The starting design is a nanobody that sits against its target, a DUF721 domain-containing protein from Pseudomonadota, mainly through CDR2, with help from the other loops and the framework. All structures and binding outcomes here are computed, not measured.

Target: MAGGRSLVRLDPVHRGERIEVWQARAYSVPVDPLLPLERMTEPYTAVATITIDAGTAYVQGMHGEMSRAIMRSFRARLRAIGVSRIRWQRQRARGVKQVEQEA

Starting nanobody: QVQLVESGGGLVQAGGSLRLSCAASGRISSNADMGWFRQAPGKEREFVAVVFWAFDSTDYAHSVKGRFTISRDNAKNTVYLQMNSLKPEDTAVYYCAVEEGGFLDERYAYWGQGTQVTVSS

Predicted structure:
Amino acid sequence: MAGGRSLVRLDPVHRGERIEVWQARAYSVPVDPLLPLERMTEPYTAVATITIDAGTAYVQGMHGEMSRAIMRSFRARLRAIGVSRIRWQRQRARGVKQVEQEA
Amino acid sequence: QVQLVESGGGLVQAGGSLRLSCAASGRISSNADMGWFRQAPGKEREFVAVVFWAFDSTDYAHSVKGRFTISRDNAKNTVYLQMNSLKPEDTAVYYCAVEEGGFLDERYAYWGQGTQVTVSS
Repeated sequence: MAGGRSLVRLDPVHRGERIEVWQARAYSVPVDPLLPLERMTEPYTAVATITIDAGTAYVQGMHGEMSRAIMRSFRARLRAIGVSRIRWQRQRARGVKQVEQEA
Repeated sequence: QVQLVESGGGLVQAGGSLRLSCAASGRISSNADMGWFRQAPGKEREFVAVVFWAFDSTDYAHSVKGRFTISRDNAKNTVYLQMNSLKPEDTAVYYCAVEEGGFLDERYAYWGQGTQVTVSS
């Protein structure tokens, strides 16, 4: 992809000393992940909230369109900001279920 | 060890339907992504469909979208592929794939032995 464009961008919402909160957005075409969000003209097709603690990203379920290409891009963007492990969280009737994967 | 057993293949007329099943057994987590690939004679194996555990969502190859539906039964560790409106170009050996921690990156998947689907015109 020219100029480092990707299907997924990560944008920080809160960056504390230990815990960071980020938003992940996925697109149907590669976008510039460094373009300020308010200047984006391409609509996103999926979104998720990510909490990062000590190199682990805790991801609540993503809403929207998914693909293998989007998931590869998501992992690559997480690795670029220092994430080595991903914990996927899903709410169930009896609580939160988690699975851990390598980024 | 993980073992995958595909079933449901066969010969069908163009426009017909088939349903493939794949039962996973052994040391496999209920958290695995499950999917289907296919390989026609003289061609490379190609992605068909996946169901992601993490998102309760699916993805399909462009050539089958709208005609094929993937689903899973987590209690049975079984994935299904409902194939409707079959075309002769869908003729291939269909392989079940299971991958923990990846989105069916062929590098890390467990594979079944395959089931033949033949669509006659």

Numbering runs sequentially along each chain, not by an antibody scheme. In CDR2, Phe52 lies across target residues Met66, Ser67, Arg68 and Met71, while Phe55 occupies a hydrophobic patch formed by the target's Met62, Met66, Met71 and Trp88. Binder Trp53 rests on the target's strands, and CDR3 meets the helix carrying target Arg68 and Arg75. Each mutant is built on the best design so far, the incumbent.

Owing to p.Phe55Gly, the complex is predicted to weaken. No reliable binding arrangement emerges. Glycine leaves nothing to cover the target's methionines and Trp88, which is the likely cost.

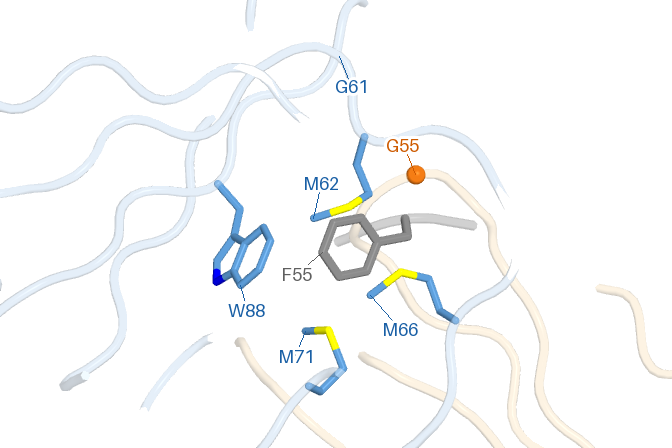
The p.Phe55Gly site, with the old side chain gray, the new residue orange, and target residues including Met62, Met66, Met71 and Trp88 blue. Dashes in these pictures mark polar contacts in a single prediction; the discussion ignores those that don't recur across predictions.

One would expect the mutant combining p.Phe55Tyr and p.Asp59Gln to bind far more weakly than the incumbent. It cannot be placed with confidence. Tyrosine brings a hydroxyl to a greasy patch, and glutamine may disturb the hydrogen bond from CDR2's Asp59 to the backbone of target Arg68. Either could be responsible.

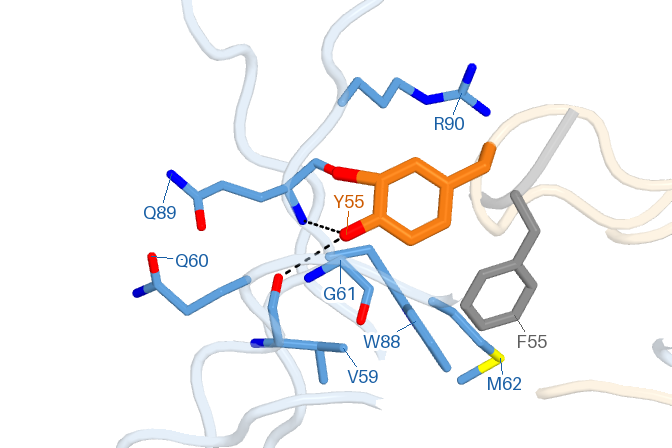
The p.Phe55Tyr replacement near target Val59, Met62, Trp88 and Arg90.

With p.Trp53Ala, interaction with the target is predicted to be strongly favoured. The tryptophan lay against target Trp88, Arg90, Lys97 and Val99, whereas alanine only grazes Val99 and Gln101. The nanobody shifts: in CDR1, Asn31 reaches target Glu100 and Asp33 hydrogen-bonds to target Gln101, while binder Phe55 gains target Val59. Some contacts go, including binder Asp56's salt bridge to target Arg90. Presumably the bulky indole was preventing a better fit. This mutant becomes the incumbent.

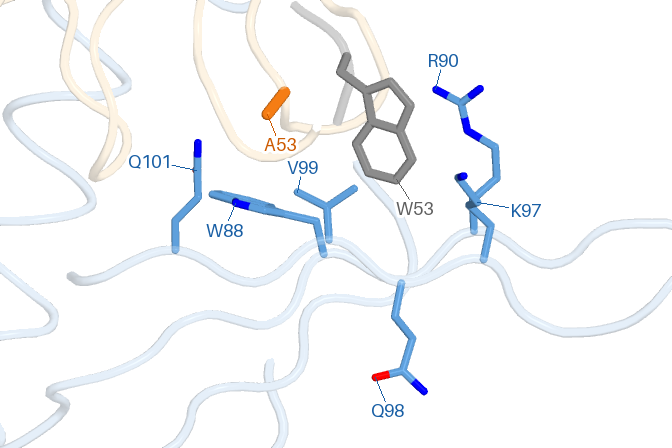
The p.Trp53Ala replacement beside target Trp88, Arg90, Lys97, Val99 and Gln101.

With p.Phe52Tyr and p.Gly102Gln together, predicted affinity decreases. Tyr52 hydrogen-bonds to the target backbone from Met66 to Arg68, and Gln102 in CDR3 makes a backbone hydrogen bond to target Arg72. However, CDR1 loses its newly acquired contacts with target Glu100 and Gln101, which may outweigh those gains.

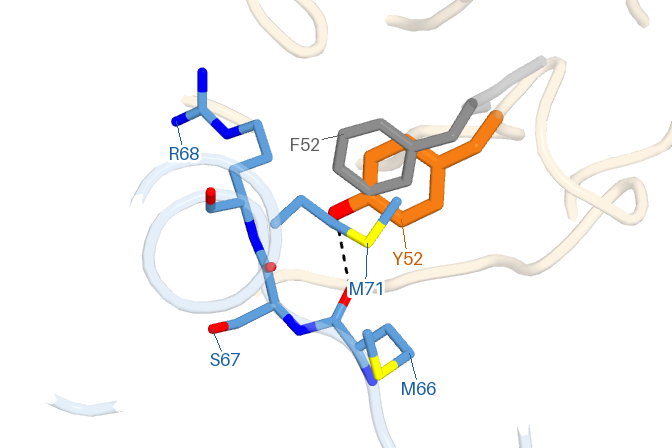
The p.Phe52Tyr replacement with target Met66, Ser67, Arg68 and Met71.

The mutant carrying p.Ala54Phe and p.Leu104Glu is expected to bind more tightly than the incumbent. Where binder Ala54 touched only target Trp88, phenylalanine also reaches Met71, Ile86, Arg87, Val99 and Gln101, spanning helix and strands. In CDR3, Leu104 merely brushed the helix; glutamate lies against target Arg72 and forms salt bridges with Arg75 and Arg79. A ring on a largely hydrophobic surface and an acid among arginines both make sense, but their contributions cannot be separated. Both are carried forward in the new incumbent.

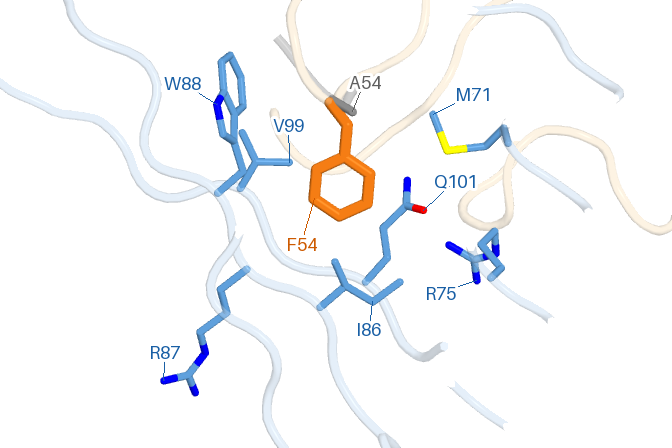
The p.Ala54Phe replacement among target Met71, Ile86, Arg87, Trp88, Val99 and Gln101.

For predicted binding, p.Asp33Gly is severely detrimental. It removes the carboxylate that hydrogen-bonds to target Gln101, and the nanobody no longer settles convincingly. That bond may help hold CDR1 against the strand.

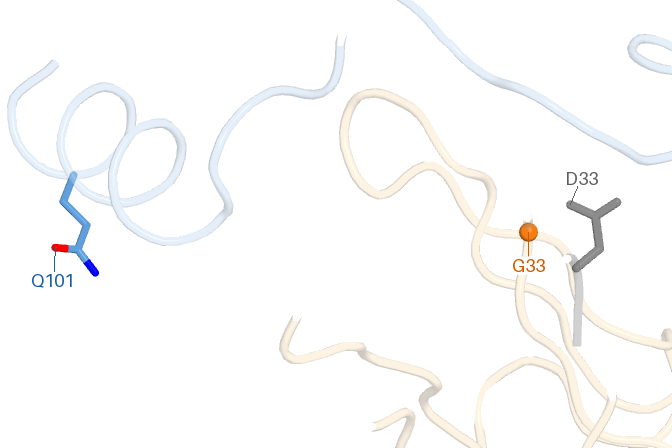
The p.Asp33Gly replacement opposite target Gln101.

Owing to p.Asp33Leu and p.Phe55Ser, the modelled complex weakens greatly. Leucine cannot hydrogen-bond to target Gln101, and serine only skims target Met62 and Met66. The nanobody moves, and its Asn31 lets go of target Glu100 and Gln101. A new salt bridge from binder Glu99 to target Arg75 apparently cannot make up for losing both polar and hydrophobic anchors.

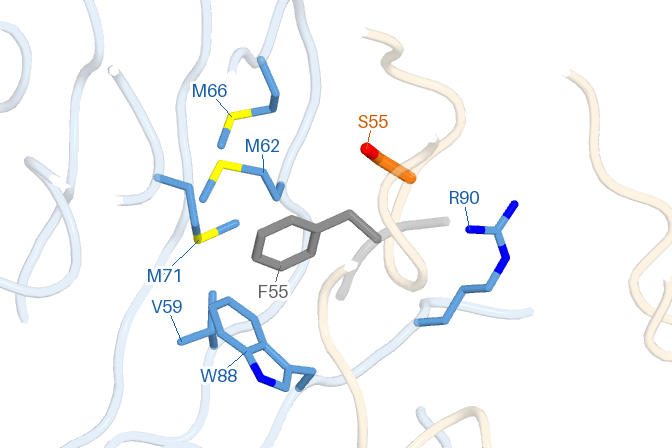
The p.Phe55Ser replacement with target Val59, Met62, Met66, Met71 and Trp88.

One would expect the p.Phe55Leu mutant to bind much more weakly than the incumbent. Leucine keeps target Met62 and Trp88 but loses Val59, Met66 and Met71, and the neighbouring binder Phe54 parts from target Val99 and Gln101. Hydrophobicity alone seems insufficient; the patch probably needs the ring's breadth.

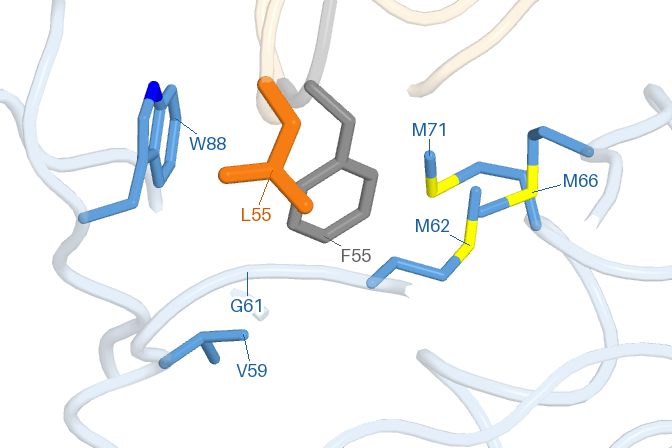
The p.Phe55Leu replacement amid target Val59, Met62, Met66, Met71 and Trp88.

With p.Asp33Leu and p.Asp56Glu, interaction is predicted to be strongly disfavoured. Neither new side chain holds a lasting contact, so the hydrogen bond to target Gln101 and the salt bridge to target Arg90 both disappear as the nanobody shifts. Glutamate keeps the charge but adds length, though the loss of binder Asp33 could explain the result by itself.

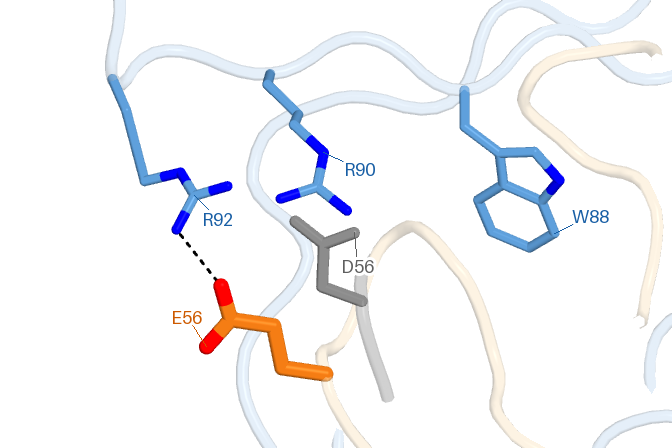
The p.Asp56Glu replacement near target Trp88, Arg90 and Arg92.

With p.Val50Tyr and p.Asp56Val, computed affinity falls sharply, and no dependable complex emerges. Binder Val50 lay against target Arg68, where tyrosine may be too large, and valine at binder position 56 cannot pair with the charge of target Arg90. Which matters more is unresolved.

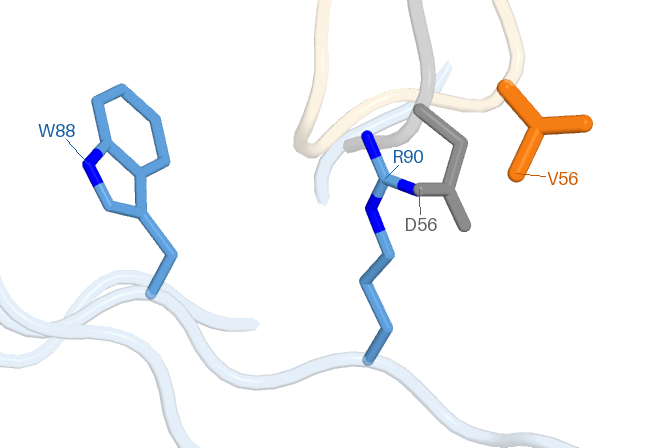
The p.Asp56Val replacement beside target Trp88 and Arg90.

The p.Asp59Thr mutant is expected to bind far less tightly than the incumbent. Threonine still touches target Ser67, but its hydrogen bond goes to the backbone of target Met66 instead of Arg68. Binder Val50 also loses target Arg68, and binder Phe54 loses target Ile86 and Val99. Aspartate often caps the exposed amides at the start of a helix, and that may be its role here.

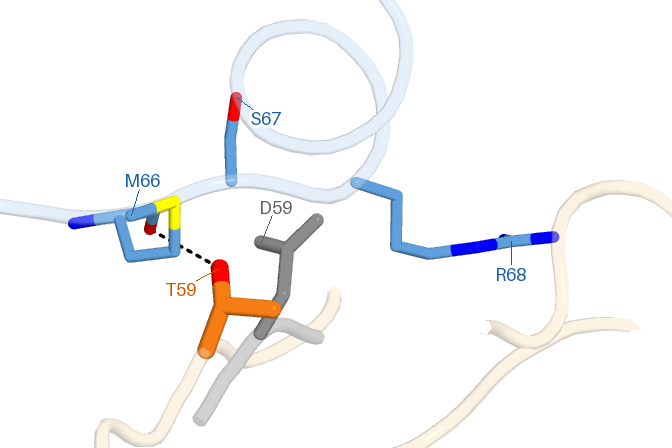
The p.Asp59Thr replacement alongside target Met66, Ser67 and Arg68.

For predicted binding, combining p.Phe52Val with p.Phe55Met is highly detrimental. The mutant's placement is uncertain. Both original rings touched target Met66 and Met71, and a short valine and a flexible methionine probably cannot cover the same surface.

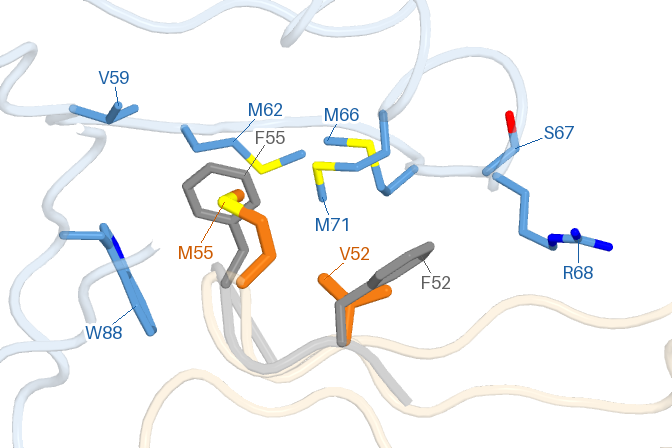
The p.Phe55Met and p.Phe52Val replacements laid onto the incumbent's pose, with target residues including Met62, Met66, Arg68, Met71 and Trp88.

Owing to p.Phe52Ser and p.Gly101Ala, the complex is predicted to weaken greatly, with no trustworthy arrangement to inspect. Serine gives up the ring that covered the start of the target helix. Gly101 in CDR3 had only glancing contact with target Arg75 and Gln101, although alanine could restrict that loop, so neither replacement can be cleared.

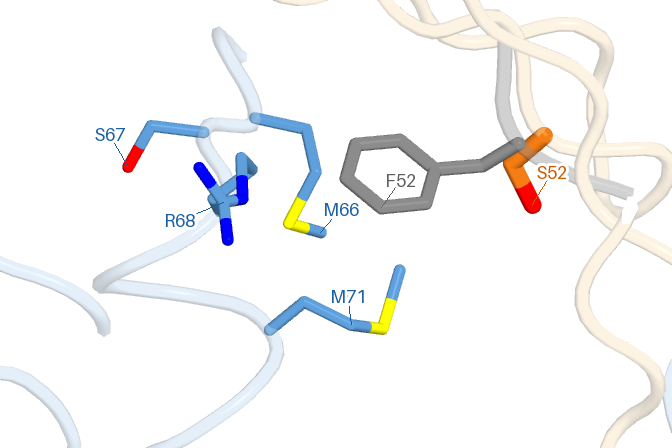
The p.Phe52Ser replacement laid onto the incumbent's pose, with target Met66, Ser67, Arg68 and Met71.

One would expect the p.Asp59Ile mutant to bind far more weakly than the incumbent. It finds no well-defined position on the target. Isoleucine's side chain cannot hydrogen-bond to the backbone of target Arg68, which, as with threonine, suggests that this bond matters.

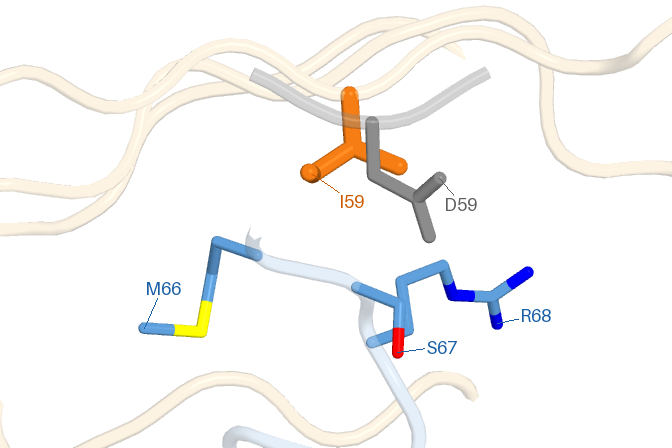
The p.Asp59Ile replacement next to target Met66, Ser67 and Arg68.

With p.Ser57Pro, interaction is predicted to be heavily disfavoured. Proline keeps serine's contact with target Met66 and adds Met62, so its own contacts do not explain the result. Nearby, binder Phe54 trades target Val99 and Gln101 for Val59 and Met62, and binder Phe55 loses target Met66. Proline's constrained backbone may reshape CDR2 and misplace both rings.

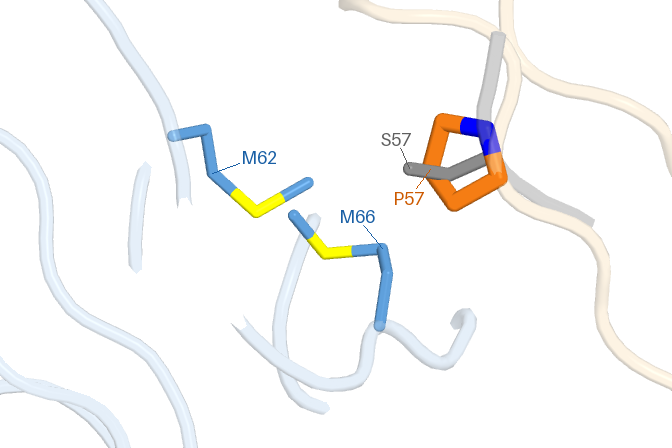
The p.Ser57Pro replacement by target Met62 and Met66.

With p.Phe54Tyr and p.Phe55Ile, predicted affinity drops steeply, and the binding geometry is left in doubt. The added hydroxyl may be hard to accommodate between the target's helix and strands, while isoleucine, like leucine, probably underfills the methionine patch. The two effects are not separated.

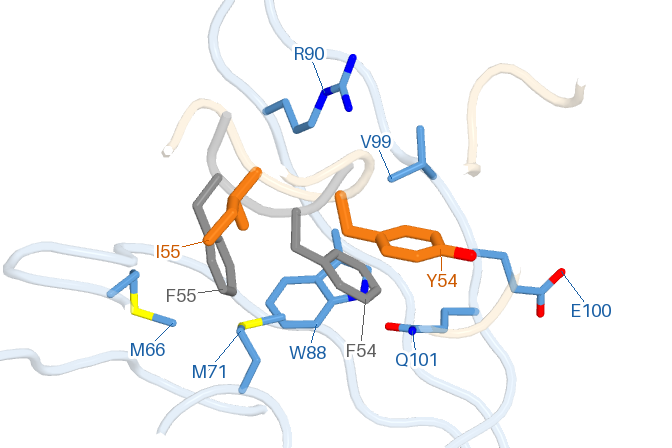
The p.Phe54Tyr and p.Phe55Ile replacements with target Met66, Met71, Trp88, Arg90, Val99 and Gln101.

The best design overall carries p.Trp53Ala, p.Ala54Phe and p.Leu104Glu. It is predicted to bind far better than the starting nanobody, through a confidently modelled interface.

Final nanobody: QVQLVESGGGLVQAGGSLRLSCAASGRISSNADMGWFRQAPGKEREFVAVVFAFFDSTDYAHSVKGRFTISRDNAKNTVYLQMNSLKPEDTAVYYCAVEEGGFEDERYAYWGQGTQVTVSS

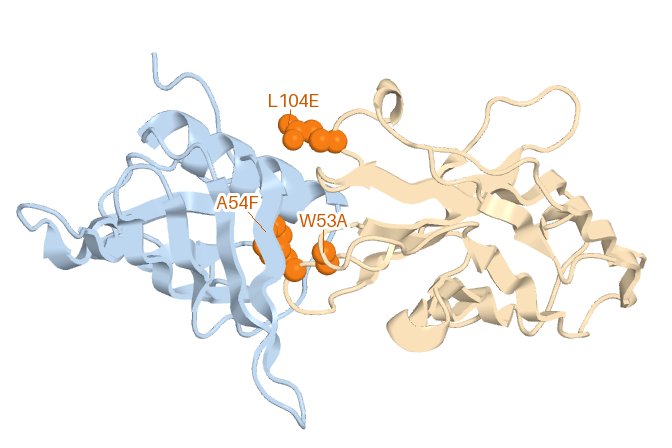
The whole final complex, with the target pale blue, the nanobody pale orange, and side chains that differ from the start as orange spheres.

The predictions favour a binder that lays aromatic CDR2 side chains over the target's methionines and Trp88. Phenylalanine at binder position 55 has the clearest support, since even leucine falls far short. Phe52 and Phe54 extend that surface, though they were only changed alongside other residues. At position 53, small alanine is much preferred to tryptophan.

Around this core, the predictions favour well-placed acids: binder Asp33 for target Gln101, and binder Asp59 for the backbone of target Arg68. On the weaker evidence of paired replacements, they also favour binder Asp56 for target Arg90, and binder Glu104 for target Arg75 and Arg79. They argue against removing the rings, giving up those polar anchors or putting proline at binder position 57, even where new contacts appear in exchange.